Edits to a nanobody against an Asgard PRC-barrel protein

The starting design was a 126-residue nanobody, modelled against a PRC-barrel domain-containing protein from the Asgard group. No measurement stands behind the structures or binding outcomes described here; all were computed.

Target sequence: MSSNITPEMIIDKIVVDINDEKVGIISDVIEEKYKKISMHFIEVALDKKMPWGFKDKVKIRTTDSELLDNGHIKVKYTKKQLKIMATEQKVQKHPPHN

Starting design: QVQLQESGGGLVMTGGSLRLSCAVSGRIPSSLLMAWFRQAPGKEREFVSGMRWNTGSTYSADSVKDRFTISRDKTKNTVYLQMNSLKPEDTAVYYCAASADWLITDLSNPDNYDYWGQGTQVTVSS

Predicted complex (target, then binder):
């Protein structure tokens, strides 16, 4: 039984933080399978502080977010928390001991 | 956090009707996915019907889709399951379930639902 929301429908949608302040846009949707359970994540491309920099990206589980009636996605983190999470996720991609 | 409480179960004759209610409380995300499951003795939990809280879009198992209707009343924060033309094989404990994962694609898998009510018994007799 399929949902009526697809990843294509949410790419580029505005993301707001727990304080309802814009923090970025949806850049990707990620599915990770664990046995019979699928877990879904949104990738948020965070707004840049400087126009020449790269956007930081942060992966957030959908259960830590909600799709609002206005089409924005709200996450349950502050801007500061999102920045910290983005930094931490960059270093976890390929840990040295695995 | 979302809390769910079912009501409306009971004994009903074959061919009868029953409406189950699921009271939804706590912080309700607008994109909450709601579902009814049922479990007969000795069987696995079975998806019955589901809906999206914000859009009202509904999805039903083939075995019930022409007899059961899921609906909601946002002013009462309640989801309903209207069950018509009941048969003895509809006898089960009925569970209300919800998920905050608004991107779930397999609605029938009970492991995809984070919140569950305690269940309400429906017994359909001859």
């Amino acid at each position: 039984m399929s949902s009526n929301i697809t990843p294509e429908m949410i790419i580029d949608k505005i993301v707001v933080d727990i304080n309802d302040e814009k923090v970025g846009i949806i850049s990707d949707v990620i599915e990770e399978k664990y046995k019979k359970i699928s877990m879904h994540f949104i990738e948020v491309a965070l707004d840049k502080k400087m126009p020449w920099g790269f956007k930081d990206k942060v992966k957030i589980r959908t259960t830590d977010s909600e799709l609002l009636d206005n089409g924005h996605i709200k996450v349950k983190y502050t801007k500061k928390q999102l920045k910290i999470m983005a930094t931490e996720q960059k270093v976890q991609k390929h840990p040295p001991h695995n | 956090q979302v809390q769910l409480q079912e009501s409306g179960g009971g004994l009903v004759m074959t061919g009868g009707s029953l409406r189950l209610s699921c009271a939804v409380s706590g912080r309700i995300p607008s994109s909450l996915l709601m579902a009814w499951f049922r479990q007969a003795p000795g069987k696995e939990r079975e998806f019955v019907s589901g809906m999206r809280w914000n859009t009202g879009s509904t999805y039903s198992a083939d075995s019930v889709k022409d007899r059961f209707t899921i609906s909601r009343d946002k002013t009462k924060n309640t989801v309903y399951l209207q069950m018509n033309s009941l048969k003895p094989e509809d006898t089960a404990v009925y569970y209300c379930a919800a998920s905050a994962d608004w991107l779930i694609t397999d609605l029938s898998n009970p492991d995809n639902y984070d919140y569950w009510g305690q269940g309400t018994q429906v017994t359909v007799s001859s």

Residues are numbered sequentially along each chain, without an antibody scheme. The binder's CDR1 lay along target E66 and L67, and its CDR2 met the target's N-terminal loop. CDR3 reached from that loop across the strands bearing target H40 and L67. Each candidate was made from the baseline, the best design up to that point.

The first candidate combined three CDR3 edits: D to K at position 101, L to G at 103 and T to Y at 105. D101 had hydrogen-bonded to target H40 and T62, L103 had rested on target V29, H40 and T62, and T105 had grazed the N-terminal loop. The complex was predicted to be far less stable, and no reliable pose emerged. Reversing a charge and removing a hydrophobic side chain were both plausible causes.

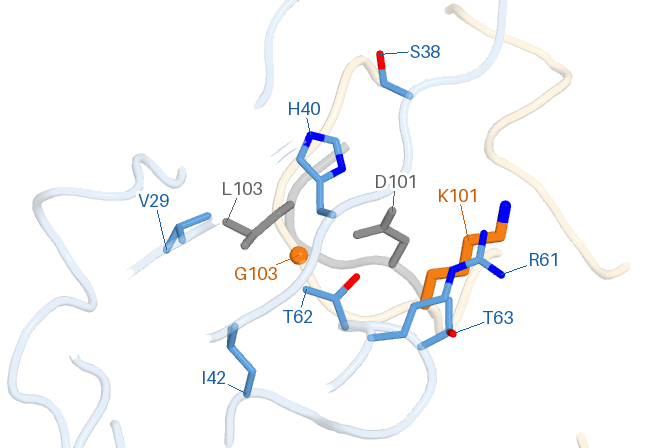
L103G and D101K, laid onto the earlier pose near target V29, H40 and T62, with old side chains gray, new ones orange and target residues blue. In every panel, a dashed line is a polar contact in that particular model; the discussion ignores those that don't recur across predictions.

The next candidate changed D to S at position 101, W to F at 102 and L to T at 107. W102 had sat among target I10, I42, L67 and I73 and hydrogen-bonded to target S65, while L107 had lain against target M1 and S2. Predicted association was strongly disfavored relative to the baseline, with no dependable pose. Phenylalanine lacks tryptophan's reach and ring NH, but its share of the loss was unknown.

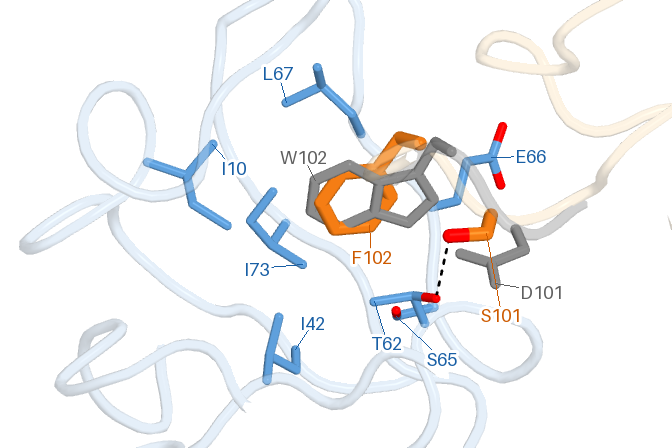
W102F and D101S with target I10, T62, S65, L67 and I73.

Another candidate changed I to K at position 104, D to A at 106 and L to E at 107. Of these, only L107 had made substantial contact, with the target's N-terminus. The edits made for an essentially unchanged binder in the prediction, and the baseline stayed. K104 hydrogen-bonded to the backbone of target S38, while A106 and E107 only brushed target N4. The grip on target M1 was apparently dispensable.

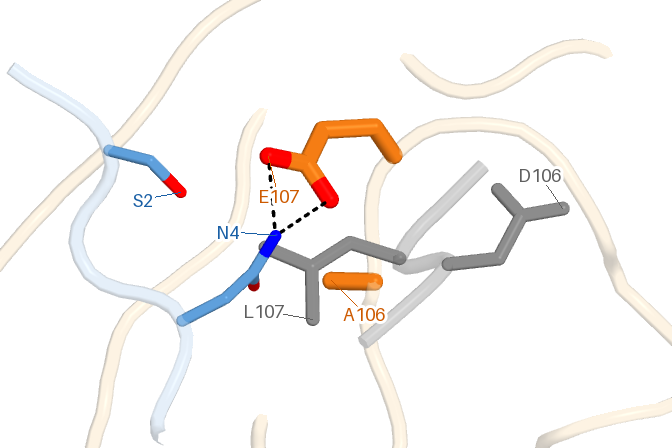
L107E and D106A near target S2 and N4, with the old binder laid onto the new pose.

T to D at position 105 replaced a residue lightly touching target M1 to S3 and H40. Predicted binding was judged equivalent, and the edit was not kept. D105 lay near the like charge of target E31, evidently at little net cost.

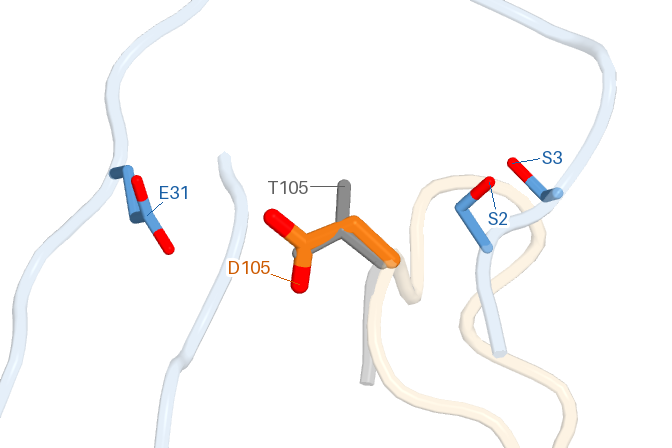
T105D near target S2, S3 and E31.

D to S at position 101, now alone, shortened the partner of target H40 and T62. The result was a much weaker predicted hit than the baseline, without a trustworthy pose. Serine was probably too short to bridge those residues, and this edit could by itself account for the second candidate's loss.

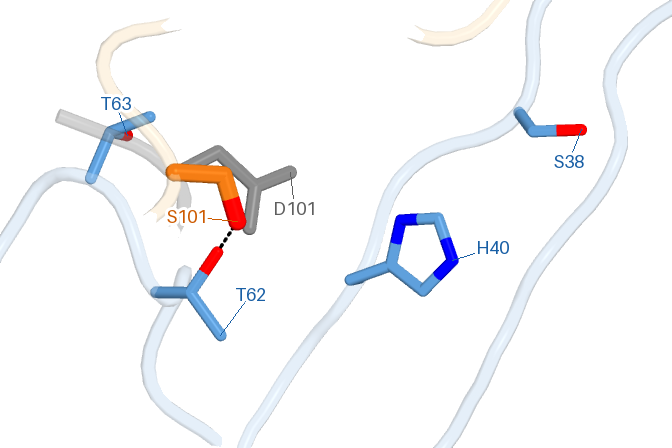
D101S beside target H40 and T62.

D to A at position 101 was then combined with L to I at 107 and D to H at 114, where the aspartate had skimmed target T63. The modelled complex was far less stable and could not be placed with confidence. Alanine's inability to hydrogen-bond to target H40 and T62 was the likeliest cause.

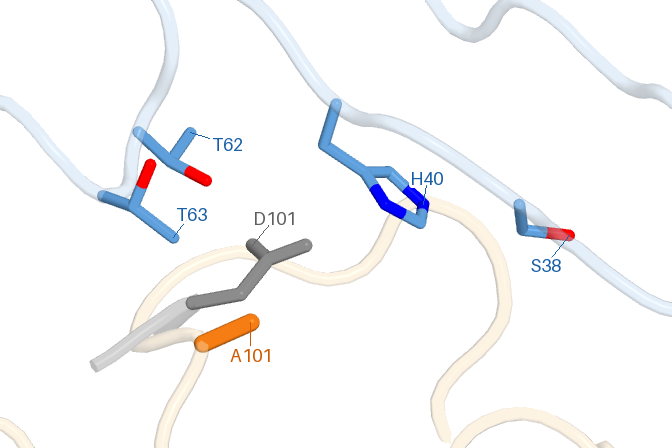
D101A beside target H40 and T62.

L to M at position 107 altered the residue lying against target M1 and S2. Predicted association was favored over the baseline, and this candidate took its place. M107 itself only grazed target S3, but binder W102 gained packing on target I5, and L103 on target I10. The benefit may have been indirect, with CDR3 settling more closely onto hydrophobic surface.

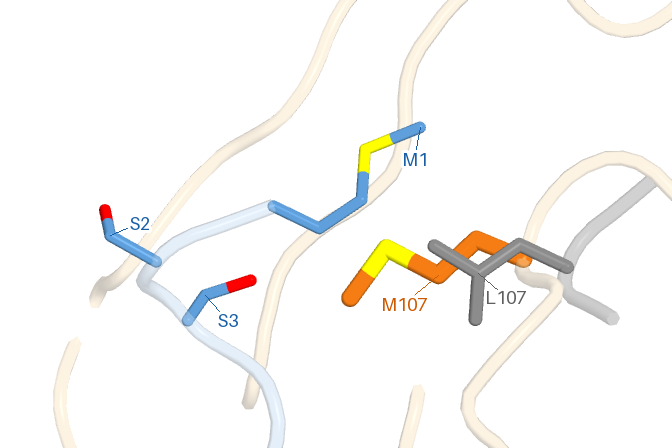
L107M near target M1, S2 and S3.

The following candidate changed P to Y at position 29, S to W at 57 and D to N at 101. P29 had rested on target E66, S57 had brushed target S3, and D101 had held target H40 and T62. These edits made for a worse predicted binder. Y29 made only glancing contact, W57 covered target S2 to N4, and binder W102 and L103 lost their packing on target I5. N101 kept aspartate's hydrogen bonds, presumably through its similar shape.

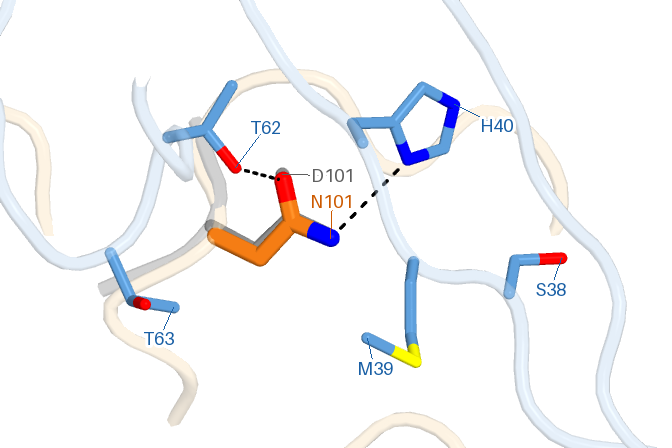
D101N beside target H40 and T62.

R to V at position 52, A to Y at 100 and W to S at 102 came next. R52 had contacted target S3 and I5, A100 had touched target T63, and W102 had filled the hydrophobic patch around target I10 and L67. Computed binding was judged far worse, and no convincing pose remained. Emptying that patch was a likely contributor, though it was not isolated.

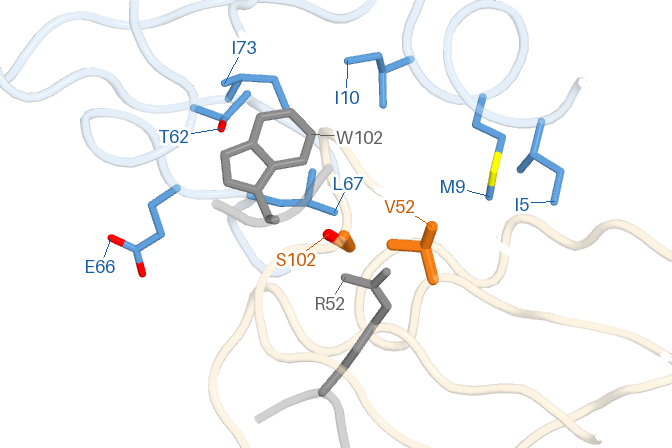
W102S and R52V with target I5, I10, L67 and I73.

S to W at position 57, on its own, enlarged the residue brushing target S3. It gave a weaker predicted hit than the baseline. W57 packed against target S3 and N4, but binder R52 and N54 lost hydrogen bonds to the target backbone, and L103 left target I5. The ring seemed to gain contact at the expense of other residues.

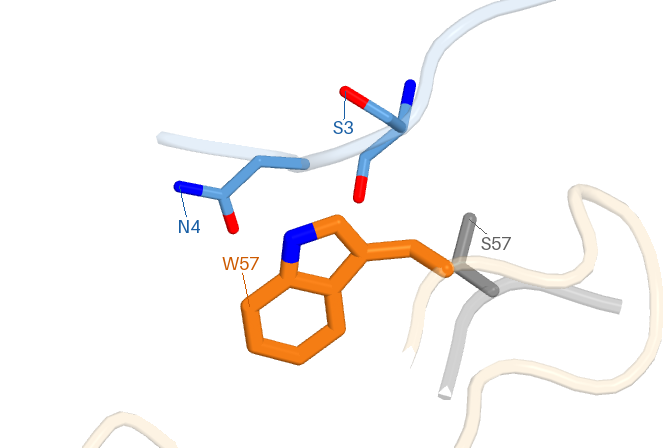
S57W beside target S3 and N4.

A further candidate changed S to V at position 31, T to S at 105 and D to N at 111. S31 had hydrogen-bonded to the backbone of target L67, T105 now rested on target N4, and D111 lay loosely by target K36. The complex was computed to be far less stable, with no credible pose. Losing the hydroxyl at 31 offered one explanation.

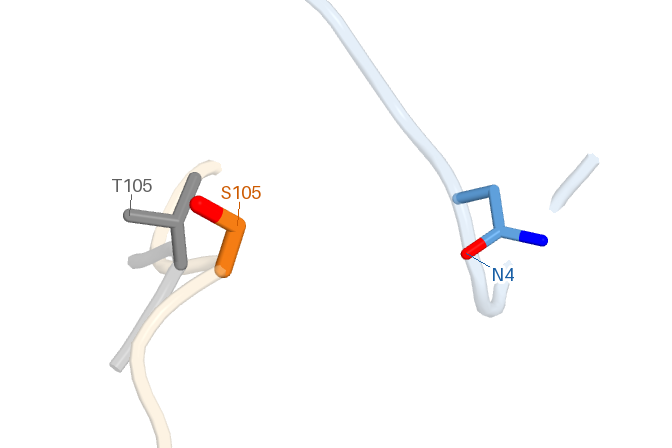
T105S beside target N4.

S to L at position 30 was tried with S to N at 57 and D to Q at 111. S30 had hydrogen-bonded to target E66, whereas the other two had made only light contact. Association was strongly disfavored in the prediction, and the pose was uncertain. Leucine may have crowded a site suited to a small hydroxyl.

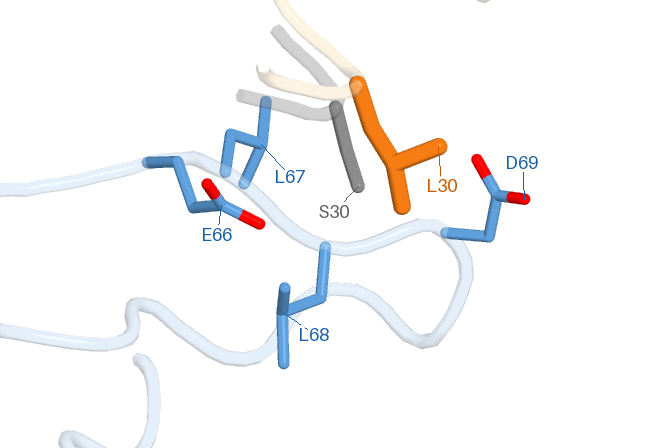
S30L near target E66, L67 and L68.

S to N at position 57 was then tested alone, beside target S3. It made for a worse predicted binder. N57 found no lasting partner on the target, and the contacts did not explain the decline.

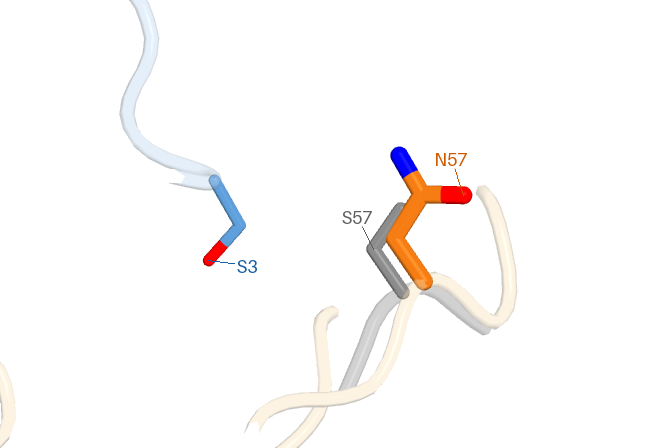
S57N near target S3.

S to K at position 30, A to V at 100 and D to N at 111 altered the neighbors of target E66, T63 and K36, respectively. Modelled binding was judged far worse, without a reliable pose. Although lysine complements glutamate in charge, its length may have been a poor fit; the other edits could also have contributed.

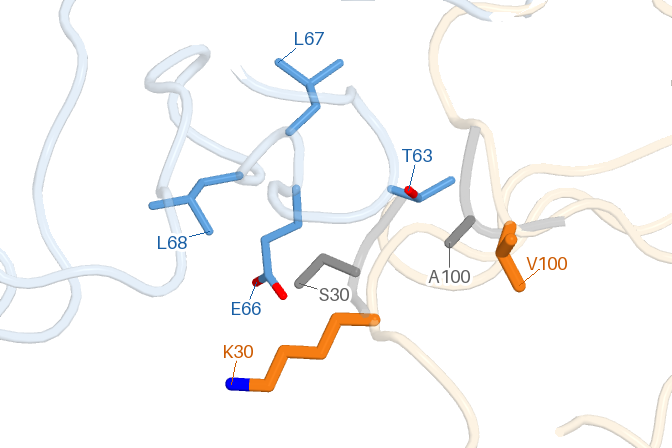
S30K and A100V near target T63 and E66.

S to Y at position 30 replaced only the serine bonded to target E66. This was a much weaker predicted hit. Y30 reached target L68 and D69, hydrogen-bonding to the latter, but gave up target E66. The short-range bonds of serine appeared to matter more than the added surface.

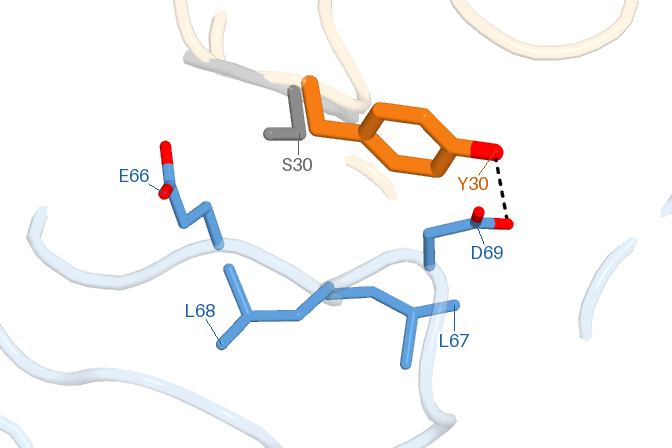
S30Y with target E66, L68 and D69.

D to L at position 101 placed a nonpolar group where aspartate had engaged target H40 and T62. The predicted complex was far less stable and had no well-defined pose. Leucine branches like aspartate, so the result suggested that polar atoms were needed as well as shape.

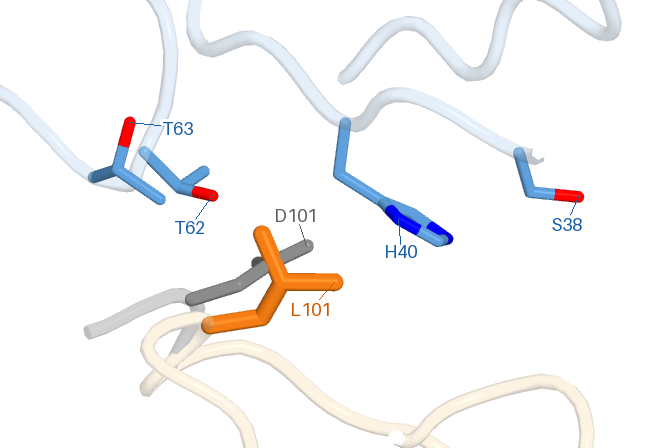
D101L beside target H40 and T62.

Another combination changed N to I at position 54, S to W at 57 and T to Q at 105. N54 had hydrogen-bonded to the backbone of target L67, S57 had brushed target S3, and T105 had rested on target N4. Predicted association was strongly favored, and this candidate became the baseline. I54 packed against target L67, L68 and D69, and W57 against target S3 and N4. Q105 hydrogen-bonded to the backbone of target I5 and lay on target P7, while binder T55 newly engaged target S3 and I5. Since W57 alone had been unfavorable, the gain probably came from the other edits or from the combination.

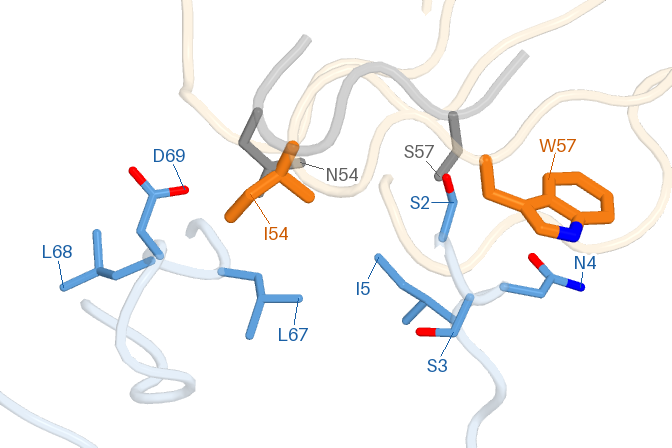
N54I and S57W with target S3, N4, L67, L68 and D69.

S to D at position 30, I to R at 54 and N to Q at 109 followed. S30 had bonded to target E66 and L67, I54 had covered target L67 to D69, and N109 had bonded to the backbone of target K36. Predicted binding was judged far worse. R54 formed a salt bridge with target D69, but D30 faced the like charge of target E66, and Q109 merely rested on target K36. Repulsion and lost hydrogen bonds probably outweighed the new ion pair.

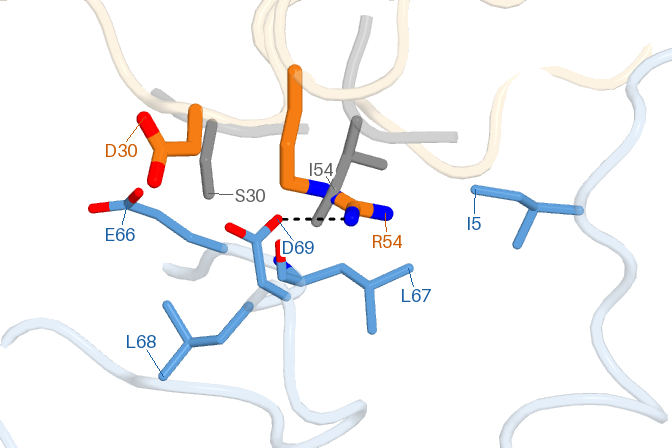
I54R and S30D near target E66, L67 and D69.

P to Y at position 29 exchanged the proline resting on target E66. It gave a predicted hit comparable to the baseline and was not kept. Y29 only skimmed target T63, S65 and E66, suggesting that the proline's packing contributed little.

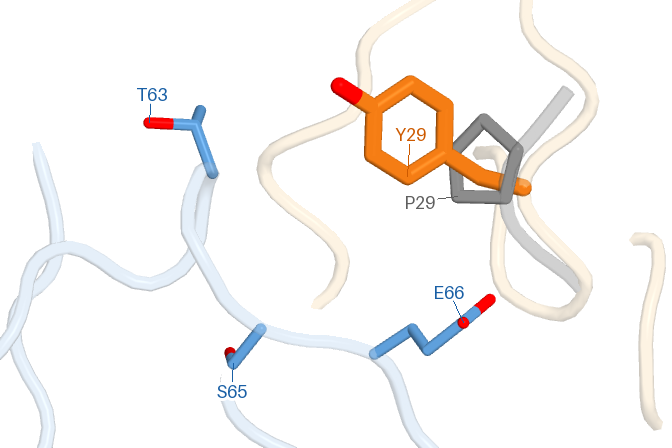
P29Y near target T63, S65 and E66.

The best design overall carried L to M at position 107, N to I at 54, S to W at 57 and T to Q at 105. It was predicted to bind far better than the starting design, with a confidently modelled interface.

Final design: QVQLQESGGGLVMTGGSLRLSCAVSGRIPSSLLMAWFRQAPGKEREFVSGMRWITGWTYSADSVKDRFTISRDKTKNTVYLQMNSLKPEDTAVYYCAASADWLIQDMSNPDNYDYWGQGTQVTVSS

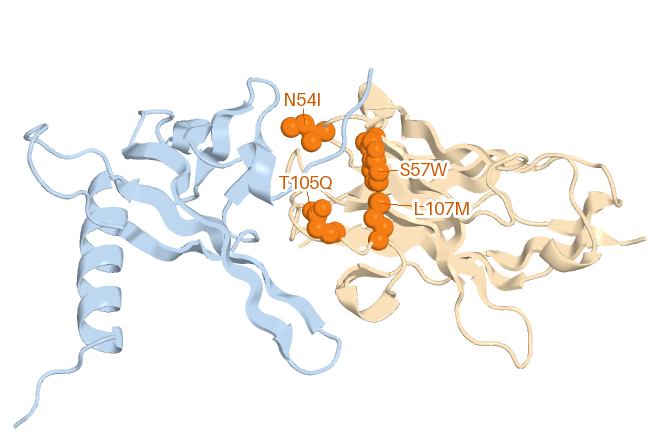
The final complex, with the target pale blue, the binder pale orange and side chains that differ from the start as orange spheres.

Against this target, the predictions favored aspartate at binder position 101, hydrogen-bonded to target H40 and T62, and a small serine at 30, bonded to target E66. Single edits gave direct support for both. W102 and L103 covered the hydrophobic surface around target I10, V29, L67 and I73, and S31 held the backbone of target L67, although none was tested alone. Flexible methionine was favored over leucine at 107. Hydrophobic I54, aromatic W57 and polar Q105 were favored as a set, spanning target L67 to D69 and the N-terminal loop. The predictions argued against short or nonpolar side chains at 101, bulk or negative charge at 30, and tryptophan or asparagine introduced alone at 57.